# Side-chain swaps in a minibinder against a phosphotyrosine protein phosphatase

The target is a phosphotyrosine protein phosphatase, or possibly one domain of it, from a Verrucomicrobiota bacterium. Its binding site is largely helical, with hydrophobic side chains bordered by polar and charged ones.

Target sequence: MRKVRDILKILFVCIKNASRSPMAEAMLKMSAKRGIQVCSAGIKPGKEVNEQAVKAMREIGCDLSGHKPRHISAFSNIKFDYVAKMDVPDLGDMVIAKWIADWDIPDPAQGGAAEYRKIRQMIVAKIQTELPRLLMQQRKKKRA

Starting binder, 64 residues in three helices: QESAAERYLRAARRLRRVRRDPRASDATRARAIKDFLRSLGDYWEAAEDDDSGDAVRLIAALAQ

Structure prediction before any mutation:
């Protein structure tokens, strides 16, 4: 039986929760099956996930079509270890977090496949630099 | 025989190489991303189980 660990809690936030933040959430979910809780939210959620985001994510083996945009208030009772903001204003009291970072991921809005692939690559690059460091920090804080 | 941390490092280097290659196809770029995300998952799982710290030491070296 594997050892039980503290769960690393991560939130991705963009404006609509229809492209950027659900793409990031999906990438981590397809990666890590244990030891991490990943959520995404919007400060002004849209009605549905963007079809170009669905197509771009399908190319890497991820099905985003079932994602339902959610307002950040749905997570107001969770203390997150890490919150990544994607071109949104100061979250103030809307979230409880140990760390909040700005990922500077622009809104792909009316862009086509190429723009959504560019956004996908930018998100992967941030995951590549940020998430291994969080894992190392969590290991250092393991109860002695 | 190759550790999860070594697979992660190899996948991360390939992702960087493909990202910088203007001639890489969209299919090649997508495959590099998929492989990298899977390797990150393997690394996470290994770190959960690894009391020796080998996976963490290799990732710490890469973070510099």
């Amino acid at each position: 039986m594997r050892k039980v660990r503290d769960i690393l809690k991560i939130l991705f936030v963009c404006i609509k929760n229809a492209s950027r933040s659900p793409m990031a959430e999906a990438m981590l979910k397809m990666s890590a099956k244990r030891g991490i809780q990943v959520c995404s939210a919007g400060i002004k959620p849209g009605k549905e996930v963007n079809e170009q985001a669905v197509k771009a994510m399908r190319e890497i083996g991820c099905d985003l079509s079932g994602h339902k945009p959610r307002h950040i208030s749905a997570f107001s009772n969770i203390k997150f270890d890490y919150v990544a903001k994607m071109d949104v204003p100061d979250l103030g009291d809307m979230v409880i977090a140990k760390w909040i970072a700005d990922w500077d991921i622009p809104d792909p809005a009316q862009g086509g496949a190429a723009e959504y692939r560019k956004i996908r690559q930018m998100i992967v690059a941030k995951i590549q630099t940020e998430l291994p460091r969080l894992l190392m920090q969590q290991r250092k804080k393991k109860r002695a | 025989q190759e550790s999860a941390a070594e697979r992660y490092l190899r996948a991360a280097r390939r992702l960087r190489r493909v990202r910088r290659d203007p001639r890489a196809s969209d299919a090649t770029r997508a495959r590099a991303i998929k492989d990298f995300l899977r390797s990150l998952g393997d690394y996470w799982e290994a770190a959960e189980d690894d009391d020796s710290g080998d996976a963490v030491r290799l990732i710490a070296a890469l973070a510099q």

All structures and changes in binding described here are computed, not measured. Each candidate is built on the baseline, the best design so far, and compared with it. Swaps always refer to the binder.

## 1. Binder positions 30 and 47

Assuming the binder acquires p.Ala30Leu + p.Ala47Glu, the complex is predicted to be far less stable. In helix 2, Ala30 rests against target Glu59, whereas leucine reaches Met27, Ile60 and Val124. Glu47 loses alanine's contacts with target Leu135 and Arg139. The binder shifts, breaking the salt bridge from its Asp26 to target Arg117, so the added bulk may be displacing the helix.

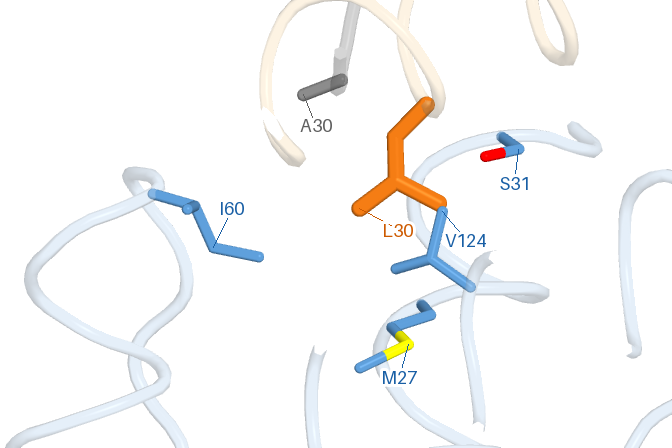
The p.Ala30Leu swap near target Met27, Ile60 and Val124, with the old binder overlaid on the new pose, the old side chain gray, the new one orange and target residues blue. These views use one predicted model apiece and draw its polar contacts as dashes; the discussion ignores those that don't recur across predictions.

## 2. Binder positions 34 and 48

As for p.Lys34Arg + p.Glu48Ser, predicted binding is essentially unaffected. Arg34 keeps lysine's contact with target Ile60 and adds Met30. Ser48 gives up glutamate's salt bridge to target Arg5, suggesting that this pairing is dispensable or its loss is offset.

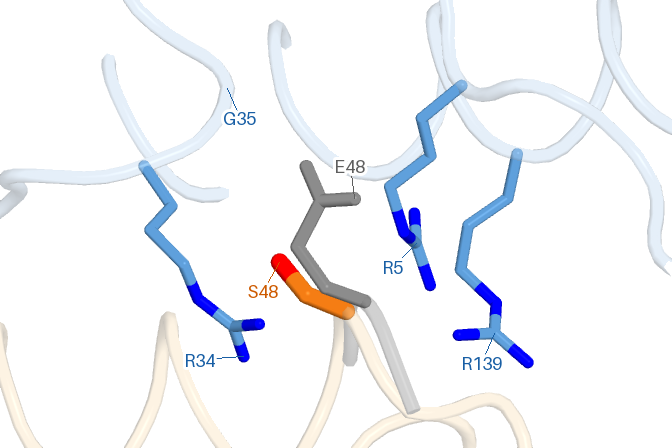
The p.Glu48Ser swap with target Arg5, Arg34 and Arg139.

## 3. Binder positions 36, 50, 59 and 60

Consider p.Phe36Ile + p.Asp50Asn + p.Ile59Leu + p.Ala60Tyr. Computed affinity stays near the baseline. Ile36 retains target Gln128 but loses Val124, while Asn50 preserves the loop's backbone hydrogen bond to Arg139. In helix 3, Leu59 leaves target Pro132 and Tyr60 finds no lasting partner. A new hydrogen bond from binder Tyr8 to target Gln128 may help compensate.

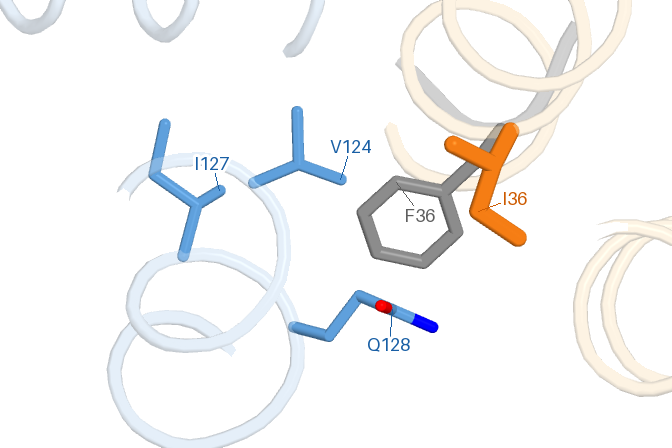
The p.Phe36Ile swap beside target Val124, Ile127 and Gln128.

## 4. Binder positions 15 and 36

Against the baseline, p.Leu15Asn + p.Phe36Tyr is predicted to leave binding about unchanged. In helix 1, Asn15 trades leucine's packing on target Val124 for a hydrogen bond to Gln128. Tyr36 covers both residues as phenylalanine does, consistent with their shared aromatic ring.

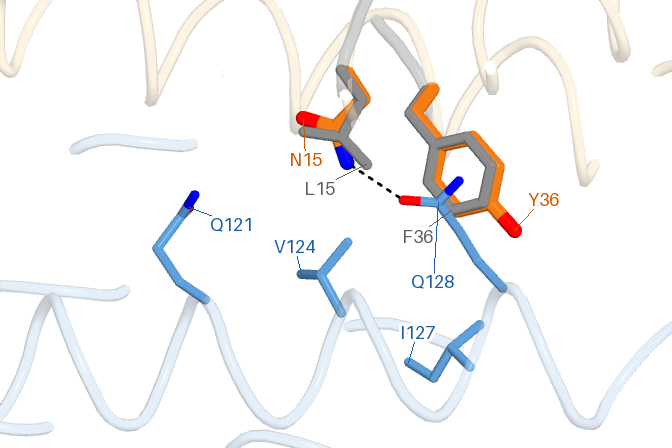
The p.Leu15Asn + p.Phe36Tyr swaps near target Gln121, Val124 and Gln128.

## 5. Binder positions 19 and 59

The pair p.Arg19Leu + p.Ile59Ser may render the binder more potent, according to the prediction. Leu19 lies against target Gln121, as arginine does. Ser59 exchanges packing on target Pro132 for hydrogen bonds to Gln128, and binder Glu45 gains a salt bridge to target Arg34. These polar links may explain the gain, though neither swap is isolated. Both enter the baseline.

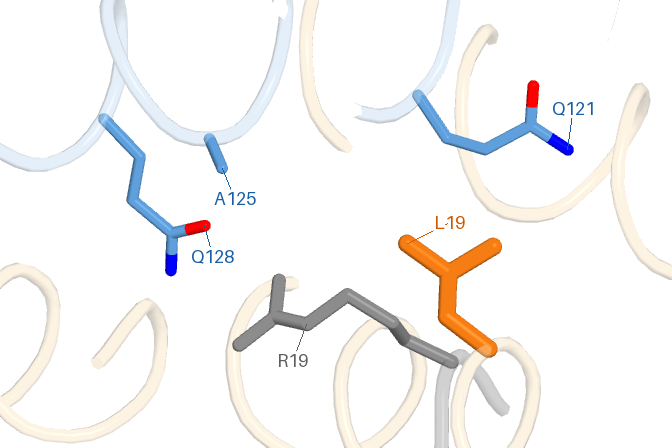
The p.Arg19Leu swap with target Gln121, Ala125 and Gln128.

## 6. Binder positions 19, 48, 51 and 63

Modelled binding with p.Leu19Arg + p.Glu48Met + p.Asp51Gly + p.Ala63Ser holds, although the pose moves. Arg19 still meets target Gln121, Met48 only grazes the target, position 51 remains unengaged, and Ser63 loses alanine's contact with Gln128. Restoring arginine at no net cost hints that Leu19 alone does not explain the previous gain.

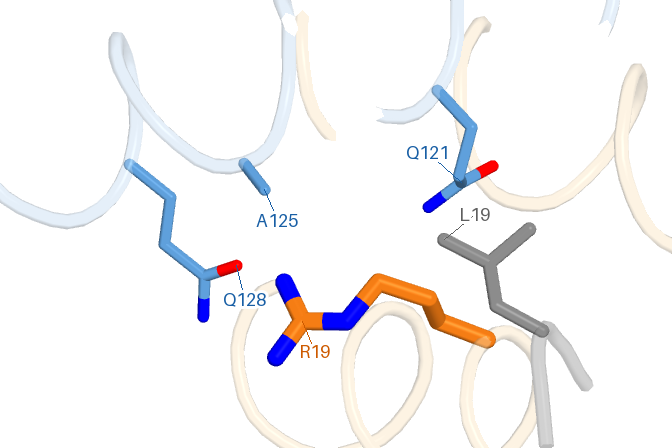
The p.Leu19Arg swap with target Gln121, Ala125 and Gln128.

## 7. Binder positions 40 and 48

If the binder takes on p.Leu40Glu + p.Glu48Met, the modelled complex is much less stable. Leu40 packs against target Pro132; glutamate instead hydrogen-bonds to Ser31 and lies against Leu131. Met48 reaches target Gln138 and Lys142. Since methionine is tolerated in candidate 6, the likelier cause is a charge placed on a hydrophobic surface, where shedding water is costly.

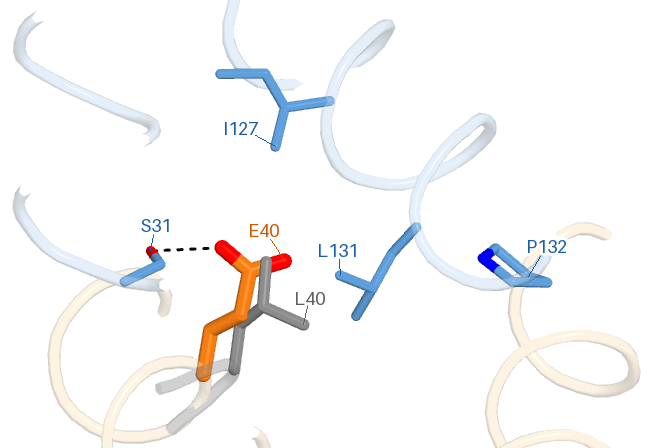
The p.Leu40Glu swap among target Ser31, Ile127, Leu131 and Pro132.

## 8. Binder positions 36, 41, 48 and 59

In the case of p.Phe36Tyr + p.Gly41Leu + p.Glu48Gln + p.Ser59Val, predicted binding improves. Tyr36 keeps target Val124 and Gln128. Where glycine hardly reaches target Ser31, Leu41 packs against it and Lys33, and leucine also favors a helix. Position 48, previously unengaged, now touches target Arg34 and hydrogen-bonds to Gln138 and Lys142. Val59 drops serine's bonds to target Gln128 and returns to Pro132. The broader interface plausibly explains the gain, and all four swaps carry forward.

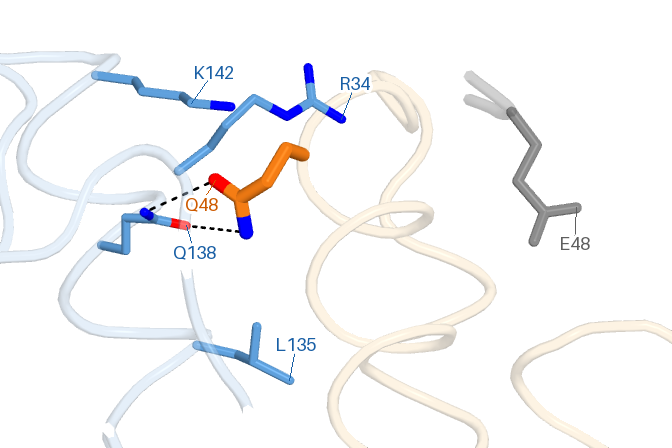
The p.Glu48Gln swap near target Arg34, Gln138 and Lys142, with the old binder overlaid on the new pose.

## 9. Binder positions 33 and 43

Take p.Ile33Phe + p.Tyr43Leu. Relative to the baseline, expected affinity is sharply lowered. Ile33 nestles among target Ile60, Arg120, Gln121 and Val124; phenylalanine keeps Ile60 but turns to Met27 and Met30 as the binder shifts. Leu43 loses tyrosine's hold on target Leu131 and Leu135. An oversized ring at 33, a missing ring at 43, or both could be responsible.

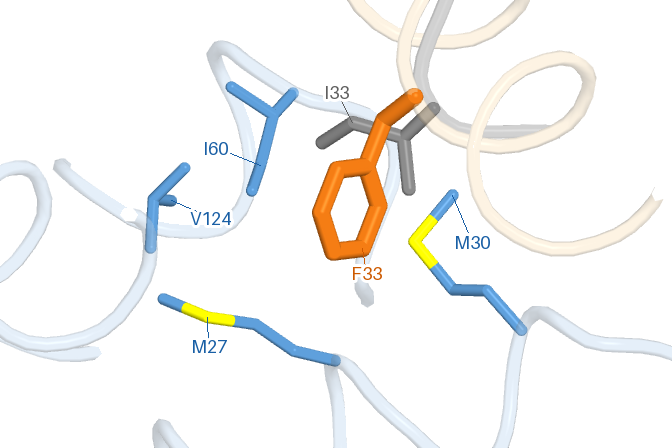
The p.Ile33Phe swap near target Met27, Met30, Ile60 and Val124, with the old binder overlaid on the new pose.

## 10. Binder positions 30, 33, 37 and 62

Compared with the baseline, p.Ala30Gly + p.Ile33Val + p.Leu37Phe + p.Leu62His is predicted to make a far poorer binder. Gly30 leaves target Glu59, and Val33 loses Arg120, Gln121 and Val124. Phe37 abandons leucine's contact with target Met30 and extends to Leu28 and Ile127. Position 62 stays clear of the target. The pose shifts, perhaps because side-chain volume is redistributed along helix 2.

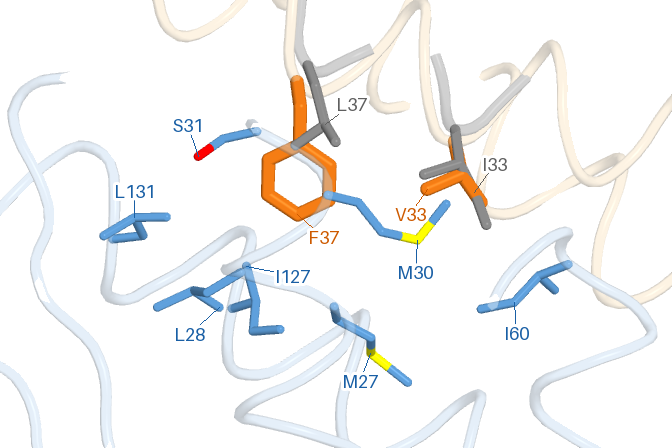
The p.Ile33Val + p.Leu37Phe swaps near target Met27, Leu28, Met30 and Ile60, with the old binder overlaid on the new pose.

## 11. Binder positions 16, 19, 36 and 47

The set p.Arg16Tyr + p.Leu19Tyr + p.Tyr36Asn + p.Ala47Val may leave the binder less potent, as computed. Tyr16 loses arginine's contact with target Gln128, while Tyr19 retains Gln121. Asn36 replaces ring packing on target Val124 and Gln128 with a hydrogen bond to the latter. Val47 touches target Leu135 but lacks alanine's backbone bond to Arg139. Thinner packing around Gln128 is one possible cause.

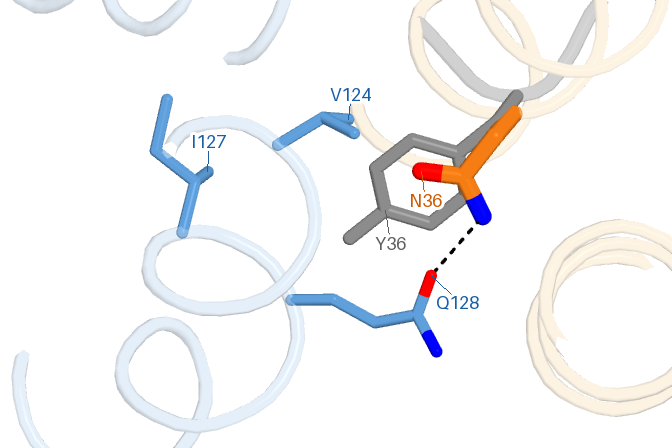
The p.Tyr36Asn swap beside target Val124, Ile127 and Gln128.

## 12. Binder positions 19 and 37

Predicted binding with p.Leu19Val + p.Leu37Phe worsens greatly. Val19 slips off target Gln121. Phe37 again reaches target Leu28 and Ile127, losing Met30 and the backbone hydrogen bond to Ser31. Both Phe37 candidates change pose, suggesting that the ring is too bulky here, although it is never tested alone.

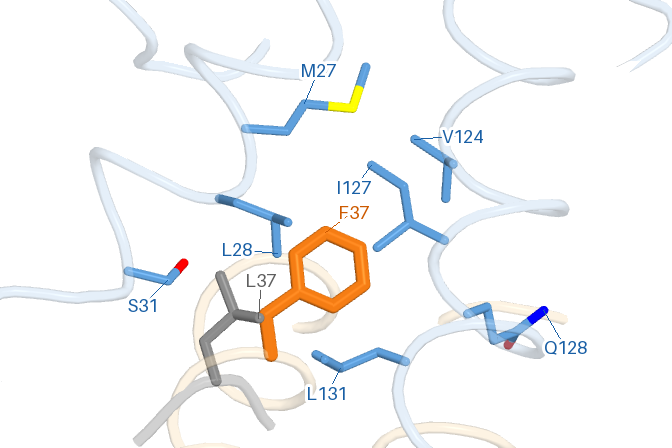
The p.Leu37Phe swap near target Met27, Leu28, Ser31 and Ile127, with the old binder overlaid on the new pose.

## 13. Binder positions 41 and 60

Supposing the binder gains p.Leu41Val + p.Ala60Leu, the complex is expected to be about as stable as before. The shorter Val41 keeps target Ser31 but releases Lys33, so that extra reach appears optional. Ala60 merely brushes target Pro132, and leucine finds no stable contact.

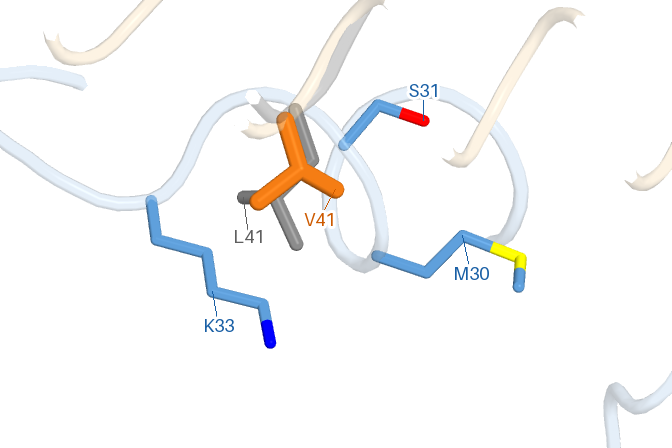
The p.Leu41Val swap with target Met30, Ser31 and Lys33.

## 14. Binder positions 30, 36, 40 and 45

With p.Ala30Pro + p.Tyr36Arg + p.Leu40Ile + p.Glu45Phe, predicted binding suffers severely. The binder cannot be placed reliably, so new contacts cannot explain the result. Proline may disrupt helix 2, arginine brings charge to the position covering target Val124, and isoleucine reshapes the side chain facing Ser31 and Leu131. Phenylalanine cannot form glutamate's salt bridge to target Arg34.

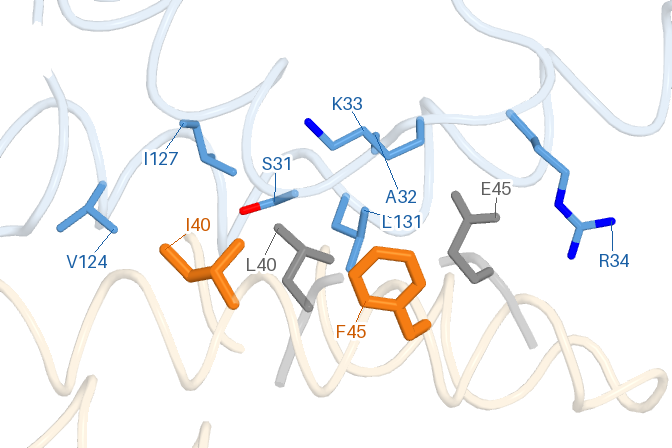
The p.Leu40Ile + p.Glu45Phe swaps near target Ser31, Arg34 and Leu131, with the variant overlaid on the earlier design's pose.

## 15. Binder positions 30, 40, 41 and 45

Consider p.Ala30Ile + p.Leu40Asn + p.Leu41Ala + p.Glu45Trp. Modelled affinity falls far below the baseline. Ile30 adds target Ile60 to its contact with Glu59, Asn40 loses Leu131, and Ala41 replaces packing with a backbone bond to Ser31. Trp45 rests against target Arg34 without glutamate's salt bridge or hydrogen bonds to the Lys33–Arg34 backbone. Hydrophobic and polar losses probably both contribute.

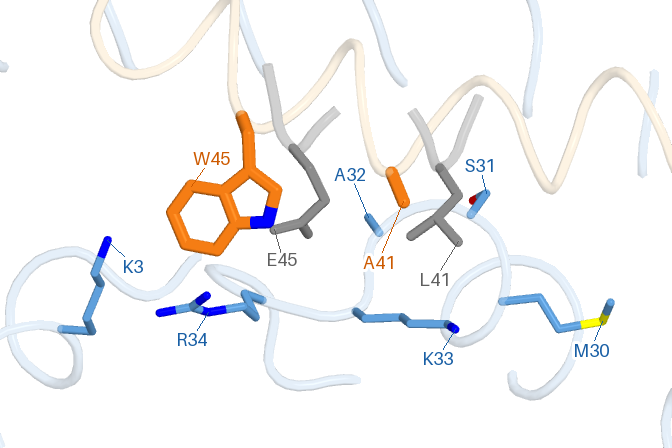
The p.Leu41Ala + p.Glu45Trp swaps beside target Ser31, Lys33 and Arg34.

## 16. Binder positions 12, 34, 49 and 62

Against the baseline, p.Ala12Arg + p.Lys34Arg + p.Asp49Glu + p.Leu62Ser is predicted to give a much weaker binder. Arg12 touches target Gln128 without alanine's backbone bond, and Glu49 loses aspartate's salt bridge to target Arg34. Binder Arg34 adds target Met30, as in candidate 2, where it is tolerated. Position 62 remains outside the interface, though serine might loosen the fold. Binder Tyr43 and Trp44 also release target Leu131, leaving several possible causes.

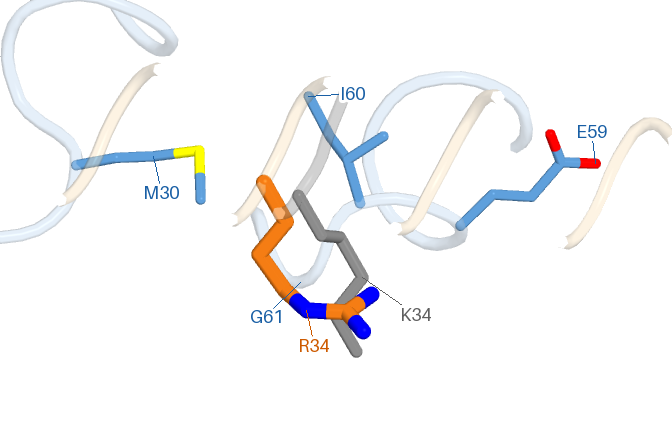
The p.Lys34Arg swap near target Met30, Glu59 and Ile60.

## What the predictions favor

Candidate 8 is the best overall, with a confidently modelled interface and far better predicted binding than the start. Its net changes are p.Arg19Leu + p.Phe36Tyr + p.Gly41Leu + p.Glu48Gln + p.Ile59Val.

Final sequence: QESAAERYLRAARRLRRVLRDPRASDATRARAIKDYLRSLLDYWEAAQDDDSGDAVRLVAALAQ

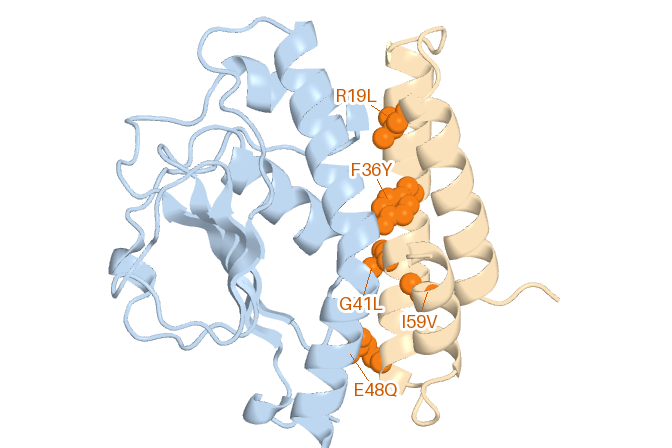
The final complex, with the target pale blue, the binder pale orange and side chains that differ from the start as orange spheres.

Because swaps come in groups, preferences at single positions are inferences. Binder helix 2 carries most of the interface. The predictions favor small Ala30 beside target Glu59, then aliphatic Ile33, Leu37 and Leu40 against the surface formed by target Ile60, Val124, Met27, Met30 and Leu131. Binder position 36 suits a ring or isoleucine, and position 41 leucine or valine. Aromatic Tyr43 and Trp44 cover target Leu131 and Leu135.

At the basic rim, the favored binder residues are acidic: Asp26 facing target Arg117, and Glu45 and Asp49 facing target Arg34. Binder Gln48 adds hydrogen bonds, while positions 19 and 59 accept varied side chains.

The predictions weigh against replacing binder Ala30, resizing Ile33, placing a ring at 37 or 45, or making position 40 polar. Overall, they favor keeping the close fit of helix 2 while extending contacts along its edges.